# A nanobody against ribosomal protein bL17

The starting design was a 116-residue nanobody that sat across the strands and an adjoining loop of bL17, a protein of the bacterial large ribosomal subunit.

Target sequence: MRHKLAGRKFNRTSAHRQAMFKNMAVSLIEHELIKTTLPKAKDLRRVIEPMITHAKNNDTVAARRLAFARLRDRAAVQKLFAELAPRYQERAGGYVRILKCDFRAGDQAPMAYVELVDRPVAE

Starting design: QLQLVESGGGLVQAGGSMRLSCAASGSSRFFLMGWHRQAPGKQRELVAAIAGRLIDYDDSVKGRFTISRDNTKNTVYLQMNSLKVEDTAVYYCARQSRSEDGEAYWGQGTQVTVSS

Modelled complex:
Amino acid sequence: MRHKLAGRKFNRTSAHRQAMFKNMAVSLIEHELIKTTLPKAKDLRRVIEPMITHAKNNDTVAARRLAFARLRDRAAVQKLFAELAPRYQERAGGYVRILKCDFRAGDQAPMAYVELVDRPVAE
Amino acid sequence: QLQLVESGGGLVQAGGSMRLSCAASGSSRFFLMGWHRQAPGKQRELVAAIAGRLIDYDDSVKGRFTISRDNTKNTVYLQMNSLKVEDTAVYYCARQSRSEDGEAYWGQGTQVTVSS
């Protein structure tokens, strides 16, 4: 009988998953609107919202270093603390909106747009 | 209430160019705007979309088609260059609001026919 560790979620490493979501997290912080699959959008929200909450409540050297360890992008950390944290000071959470793309039918992987709430919008 | 008015379709020779326009009535704000096409016997497919700064093209049209918008006219455009016979289809304008439950709204479609 084949013993199947390979068919379980545990076969993906935490480092591999974190690398994938670091790139998306940096992109969302930088552009404030990205396109991805719906499952990835939901996972990204779970990563980003705690980062924003921590940045709102704790702008210290230690907190910025912790955010850098997660993001590995200096510009993203700067924007997180200098722009996003102040923007959401009056908001108790829910900084990320996921908009399922209704343009496609029958897609194997449903797509979504992920945006930061109250992002600056060019007219 | 909302009307999407497409224009610009017609007959064009292969290698030629054509520009489609899609104007929306009123002052409605849309998050996602784009063009789809449906060739005979095929499923409707996304051609190009614009959402804020994000622009997405189907691989078959990259480098030949350009989506753009004119905010002052509430109009989205599809510039189609280097047209091929396989681009022959009915082209539909679509828009989706920012609402989490937003439905896509579709135009009536405009025929684009590319002759060899």
């Amino acid at each position: 009988m084949r013993h199947k560790l390979a068919g379980r979620k545990f076969n993906r490493t935490s480092a591999h998953r974190q690398a994938m979501f670091k790139n998306m997290a940096v992109s969302l912080i930088e552009h404030e609107l990205i396109k991805t699959t719906l499952p990835k959008a939901k996972d990204l929200r779970r990563v980003i919202e705690p980062m924003i909450t921590h940045a709102k409540n704790n702008d210290t050297v230690a907190a910025r270093r912790l955010a850098f360890a997660r993001l590995r992008d200096r510009a993203a950390v700067q924007k997180l603390f200098a722009e996003l944290a102040p923007r959401y000071q009056e908001r108790a959470g829910g900084y990320v909106r996921i908009l399922k793309c209704d343009f496609r039918a029958g897609d194997q992987a449903p797509m979504a747009y992920v945006e930061l709430v109250d992002r600056p919008v060019a007219e | 209430q909302l009307q999407l008015v497409e224009s610009g379709g017609g007959l064009v020779q292969a290698g030629g160019s054509m520009r489609l326009s899609c104007a929306a009535s009123g002052s409605s704000r849309f998050f996602l705007m784009g063009w789809h096409r449906q060739a005979p016997g095929k499923q409707r497919e996304l051609v190009a979309a614009i959402a804020g700064r994000l622009i997405d093209y189907d691989d078959s049209v990259k480098g030949r088609f350009t989506i753009s918008r004119d905010n002052t006219k509430n109009t989205v455009y599809l510039q189609m260059n280097s047209l091929k016979v396989e681009d022959t289809a009915v082209y539909y304008c679509a828009r989706q609001s920012r609402s989490e439950d937003g439905e896509a709204y579709w135009g009536q479609g405009t025929q684009v026919t590319v002759s060899s």

Residues are numbered sequentially along each chain, not by an antibody convention. The binder's Phe31 and Leu32 in CDR1, with Ala51 and Leu54 in CDR2, covered a largely hydrophobic target surface around Leu33, Leu99 and Tyr113. The target's loop residue Phe103 lay among the binder's Leu32, His36, Ala49, Ala94 and Ala104. The binder's Gln96 hydrogen-bonded to the target backbone, while its Asp56 and Arg98 formed salt bridges with the target's Lys35 and Glu115, respectively.

All structures here, and every gain, loss or lack of change, were computed rather than measured. Each mutant was made from and compared with the best design up to that point, called the baseline.

## Around the target's Phe103

The modeled complex suggested that L32V greatly loosened binding. In the baseline, the binder's Leu32 rested against the target's Cys101, Phe103 and Tyr113, but with valine no reliable pose emerged. Valine is shorter and branches nearer the backbone, so it probably could not fill the same space.

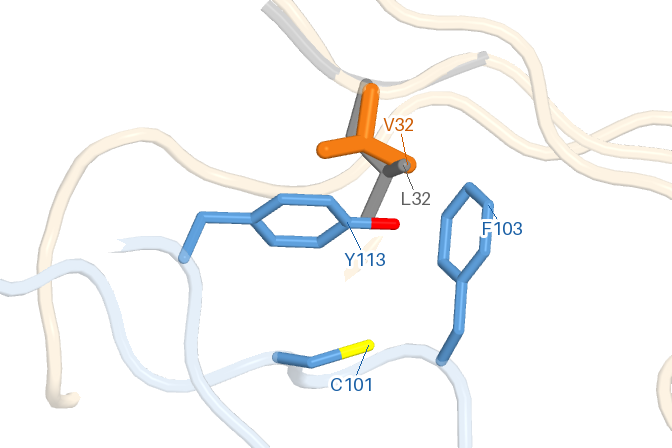
L32V is overlaid on the earlier pose, with the old side chain in gray, the new one in orange, and the target's Cys101, Phe103 and Tyr113 in blue. In every panel, a dashed line is a polar contact in that particular model; a bond that most other predictions lack is treated as absent in the text.

A104T, in CDR3, merited a look because it improved predicted binding. Alanine had touched the target's Phe103 and hydrogen-bonded through its backbone to the target's Asp102. Threonine also bonded to Asp102 but left Phe103, while the binder's framework Leu46 gained contact with the target's Phe103 and Arg104. A hydroxyl suits a neighboring carboxylate, though the framework packing may also have helped. The edit was carried forward.

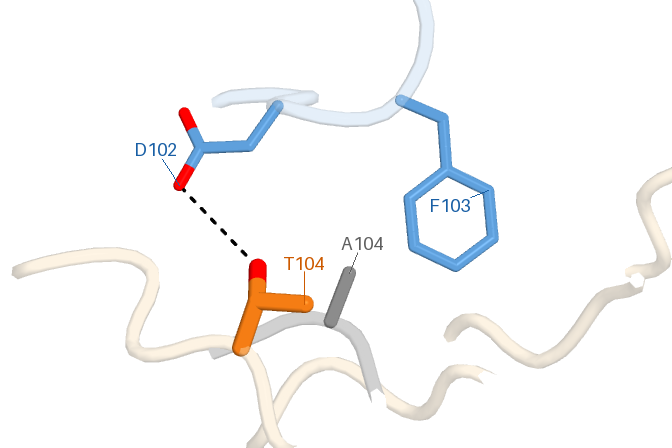
A104T is shown beside the target's Asp102 and Phe103.

With Q96V in CDR3, the complex was expected to be far less stable. Glutamine had hydrogen-bonded to the backbone of the target's Lys100 and Asp102, and the mutant could not be placed with confidence. Valine's short hydrocarbon side chain cannot make such bonds, which likely explained the loss.

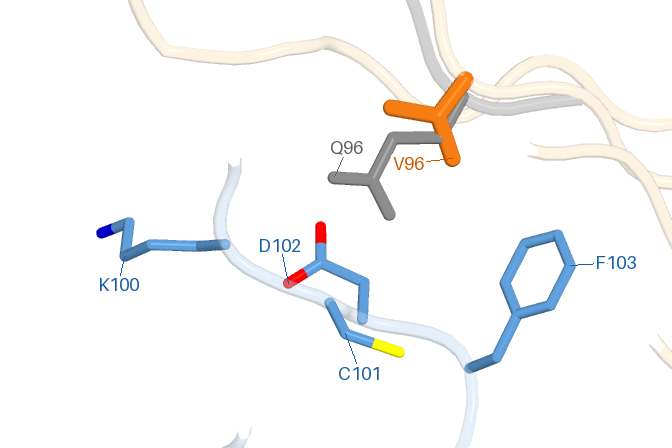
Q96V is overlaid on the earlier pose beside target residues Lys100 to Phe103.

The mutant combining G34Y in CDR1 with A94M in CDR3 looked, in the model, like a worse binder than the baseline. The binder's Gly34 had grazed the target's Phe103, and its Ala94 had packed against that ring. Neither replacement kept a steady target contact. The pose shifted: the binder's Phe31 reached the target's Glu115, but its Leu32 lost the target's Cys101 and Phe103, and its His36 lost a hydrogen bond to the Phe103 backbone. Added bulk at either position may have crowded the ring out.

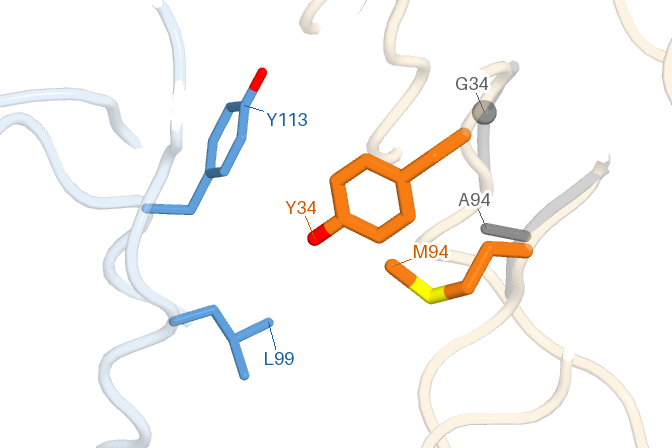
G34Y and A94M are shown near the target's Leu99 and Tyr113, with the old binder overlaid on the new pose.

## Salt bridges and backbone hydrogen bonds

Modeling suggested that R29D in CDR1 and D56E in CDR2 together tightened binding. Binder position 29 made no lasting target contact before or after. Glu56 kept the salt bridge to the target's Lys35 and, being a methylene longer, also lay against that residue. The binder's His36 lost its bond to the target's Phe103, and its Leu46 left the target's Arg104. A closer fit to the lysine was a plausible cause of the gain, but the edits were not tested separately. Both joined the baseline.

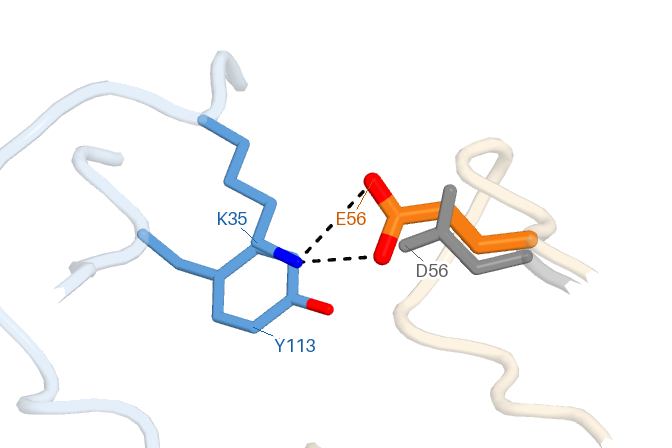
D56E is shown with the target's Lys35 and Tyr113.

Q96Y was of interest because it severely impaired predicted binding. Glutamine had leaned on the target's Asp102 and bonded to the backbone there and at Lys100; tyrosine gave no dependable pose. Although tyrosine can form hydrogen bonds, its rigid ring probably could not reproduce the geometry of the amide.

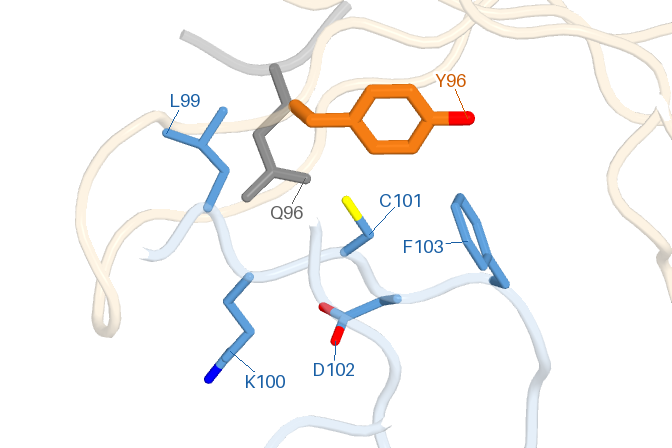
Q96Y is shown beside target residues Leu99 to Phe103.

Once the binder acquired R98Y and E100P, both in CDR3, the complex was predicted to be less stable. Tyr98 lay against the target's Arg97 and Leu99 and removed a positive charge from beside the target's Arg97 and Arg119. However, the salt bridges from the binder's Arg98 to the target's Glu115 and from its Glu100 to the target's Arg45 disappeared. These losses may have outweighed the relief, and proline may also have constrained the loop.

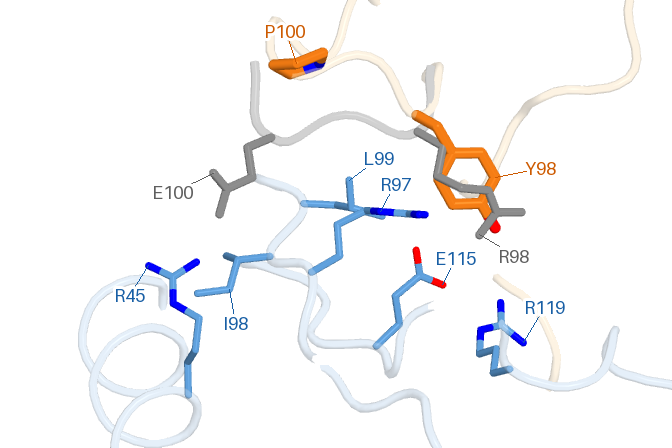
R98Y and E100P are shown with the target's Arg45, Arg97, Leu99, Glu115 and Arg119.

The R98E mutant appeared, by computation, to be a far worse binder than the baseline. Glutamate formed a salt bridge with the target's Arg97 but faced the like charge of the target's Glu115, arginine's former partner. The binder's Gln96 also stopped packing against the target's Asp102, although its His36 regained the bond to the target's Phe103. Complementing Glu115 seemed to matter more than complementing Arg97.

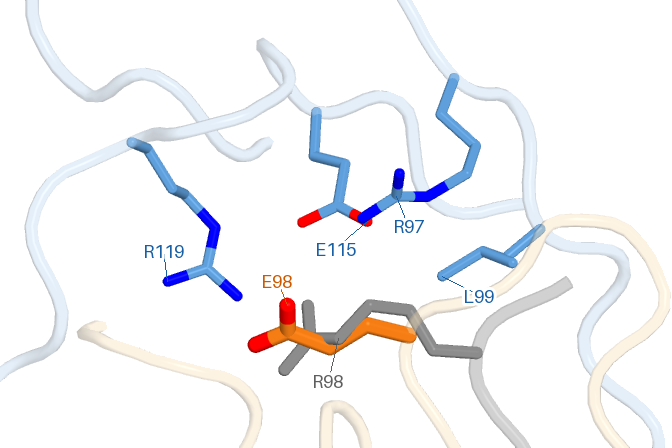
R98E is shown among the target's Arg97, Leu99, Glu115 and Arg119.

## The hydrophobic face and its margins

The modeled complex indicated that L54F left binding about the same. Leucine had contacted the target's Leu33, Ile34 and Tyr113. Phenylalanine kept these and added the target's Lys35, but the binder's Glu56 ceased to pack against that lysine, perhaps an even trade. The baseline kept leucine.

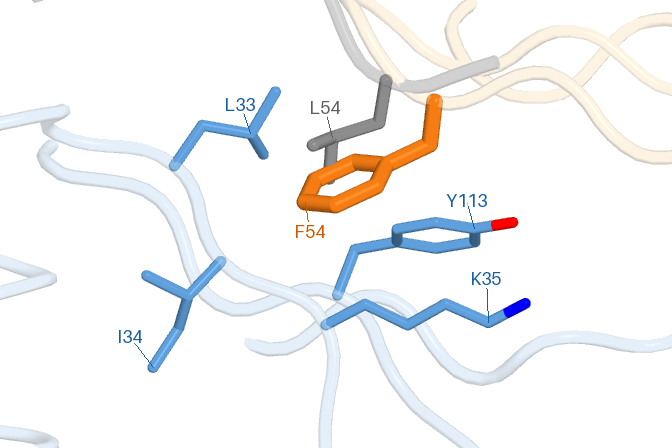
L54F is shown against the target's Leu33, Ile34, Lys35 and Tyr113.

M33S, in CDR1, deserved attention because it improved computed binding. Methionine and serine both only brushed the target's Phe103, so the contacts did not explain the gain. Ser33 became part of the baseline.

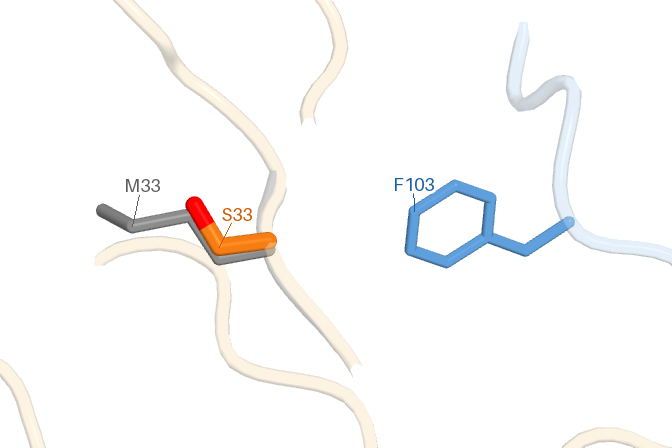
M33S is shown near the target's Phe103.

With F31I, the complex was expected to be less stable. Phenylalanine had covered the target's Leu99 and Tyr113, and isoleucine touched both as well as the target's Leu33. No partner was lost, but a flat aromatic ring may have fitted this surface better than a branched chain.

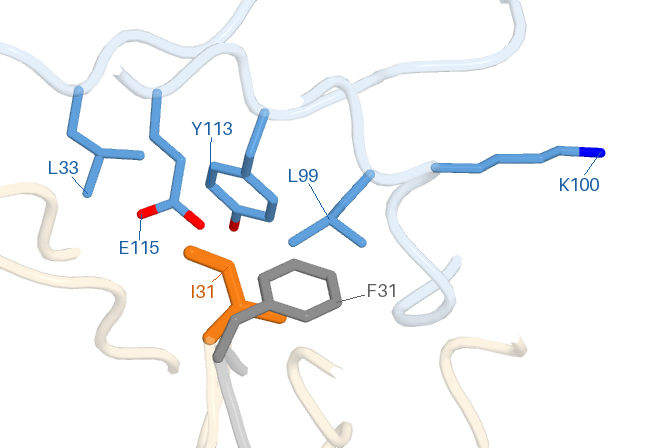
F31I is shown with the target's Leu33, Leu99 and Tyr113.

The S33R mutant looked like a worse binder than the baseline in the prediction. Arginine, like serine, made only glancing contact with the target's Phe103, which left the cause unclear. Since serine outranked both methionine and arginine, a small side chain may have been easier to accommodate within the binder.

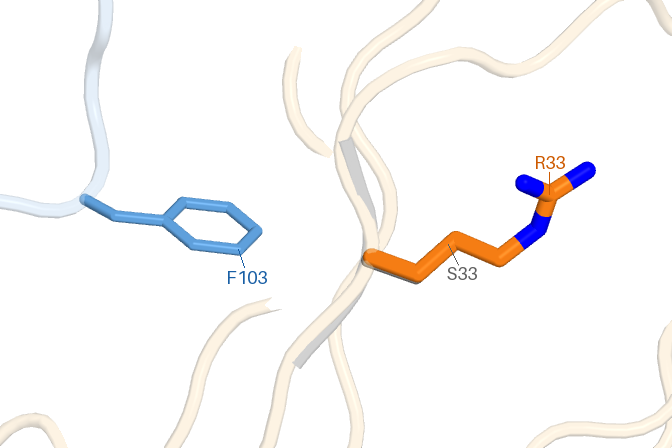
S33R is shown near the target's Phe103.

## The loops over the target's Leu99 and Tyr113

The model suggested that F31D with R98Y greatly loosened binding. The binder's Phe31 had rested on the target's Leu99 and Tyr113, while its Arg98 lay along the target's Arg97 and Leu99 and paired with Glu115. No trustworthy pose remained. Placing a carboxylate on a hydrophobic patch and removing a salt bridge could each have contributed.

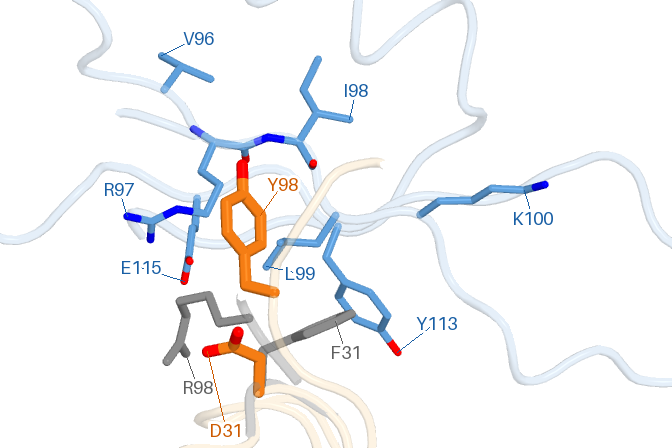
F31D and R98Y are overlaid on the earlier pose near the target's Arg97, Leu99, Tyr113 and Glu115.

L32I merited a look because it impaired predicted binding. Isoleucine retained the target's Phe103 and Tyr113 but exchanged Cys101 for Leu99. Packing was also lost between the binder's Phe31 and the target's Tyr113, and between its Gln96 and the target's Asp102. As with valine, branching next to the backbone seemed a poor fit.

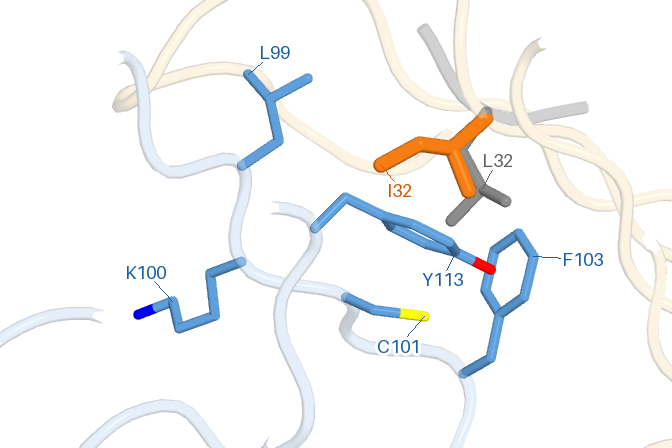
L32I is shown with the target's Leu99, Cys101, Phe103 and Tyr113.

Given L32F in CDR1 and G102E in CDR3, the complex was predicted to be far less stable. Leucine had fitted among the target's Cys101, Phe103 and Tyr113, and glycine had scarcely reached the target's Asp102. The mutant's placement was uncertain. The ring may have been too large, or the glutamate repelled by the aspartate; the pair could not distinguish these causes.

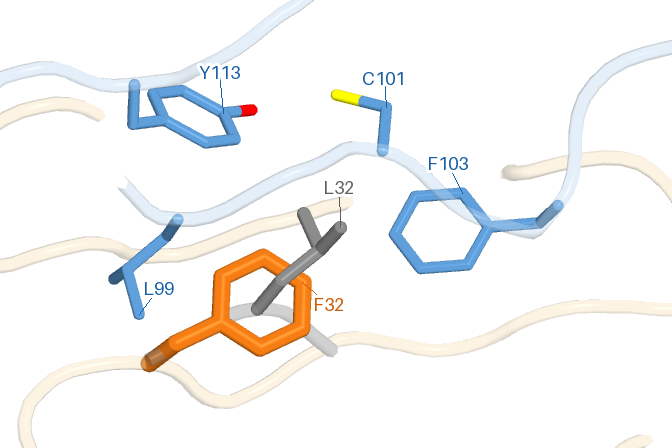
L32F is shown with the target's Leu99, Cys101, Phe103 and Tyr113.

The A51Y mutant, as modeled, looked like neither a better nor a worse binder than the baseline. Alanine had touched only the target's Tyr113. Tyrosine added the target's Leu33 and Leu99 and hydrogen-bonded to its Glu115 and Arg119, while the binder's Glu56 lost its packing against the target's Lys35. The cost of stripping water from polar groups may have offset the new contacts. Alanine was retained.

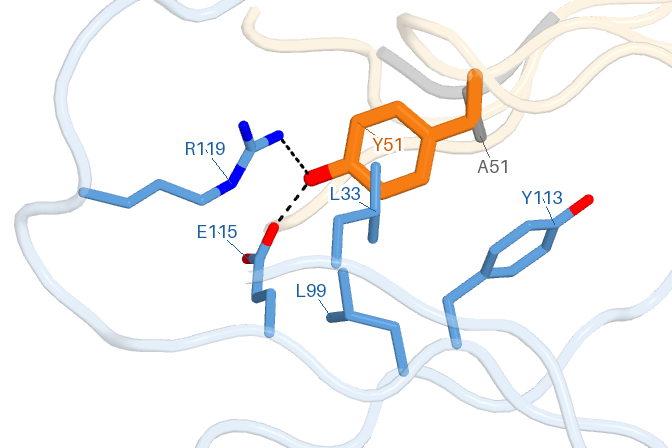
A51Y is shown among the target's Leu33, Leu99, Tyr113, Glu115 and Arg119.

Modeling indicated that G52P in CDR2, together with R98Y, greatly loosened binding. Glycine had only skimmed the target's Leu33, whereas arginine had paired with the target's Glu115, and no convincing pose was found for the mutant. Proline may have distorted CDR2 and compounded the loss of the salt bridge, but neither edit was tested alone.

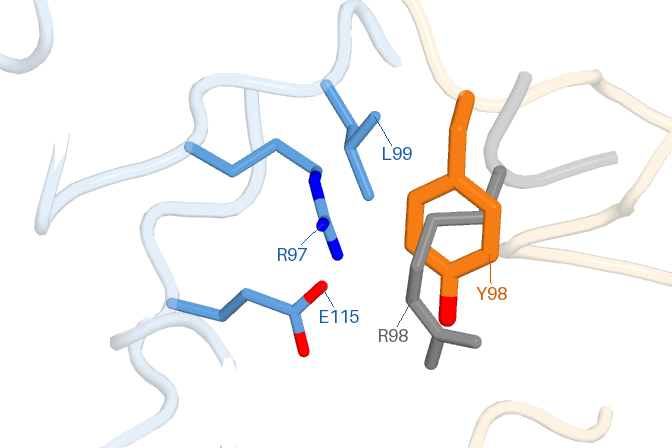
R98Y is shown with the target's Arg97, Leu99 and Glu115.

## The interface as a whole

The best design overall carried R29D, M33S, D56E and A104T. It ranked far above the start in predicted binding, and its interface was modeled with moderate confidence.

Final design: QLQLVESGGGLVQAGGSMRLSCAASGSSDFFLSGWHRQAPGKQRELVAAIAGRLIEYDDSVKGRFTISRDNTKNTVYLQMNSLKVEDTAVYYCARQSRSEDGETYWGQGTQVTVSS

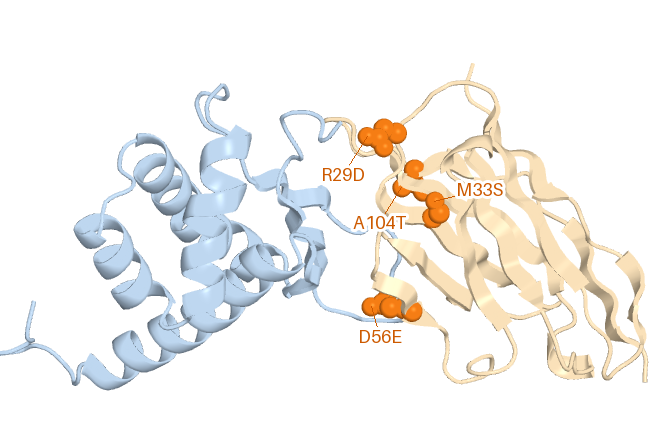
The whole final complex is shown with the target in pale blue, the binder in pale orange, and side chains that differ from the start as orange spheres.

The predictions favored a binder that covered the target's hydrophobic face with an aromatic ring at position 31 and leucine at 32. Around the target's Phe103, they favored keeping binder positions 33, 34 and 94 small, although the last two were only changed together. The preferred polar residues were glutamine at 96 for the target backbone, arginine at 98 for the target's Glu115, and threonine at 104 for its Asp102. Glutamate at 56, tested only alongside the binder's Asp29, suited the target's Lys35.

Binder positions 51 and 54 accepted aromatic rings without predicted benefit. The predictions argued against β-branched residues at 31 or 32, replacing the amide at 96, and reversing the charge at 98.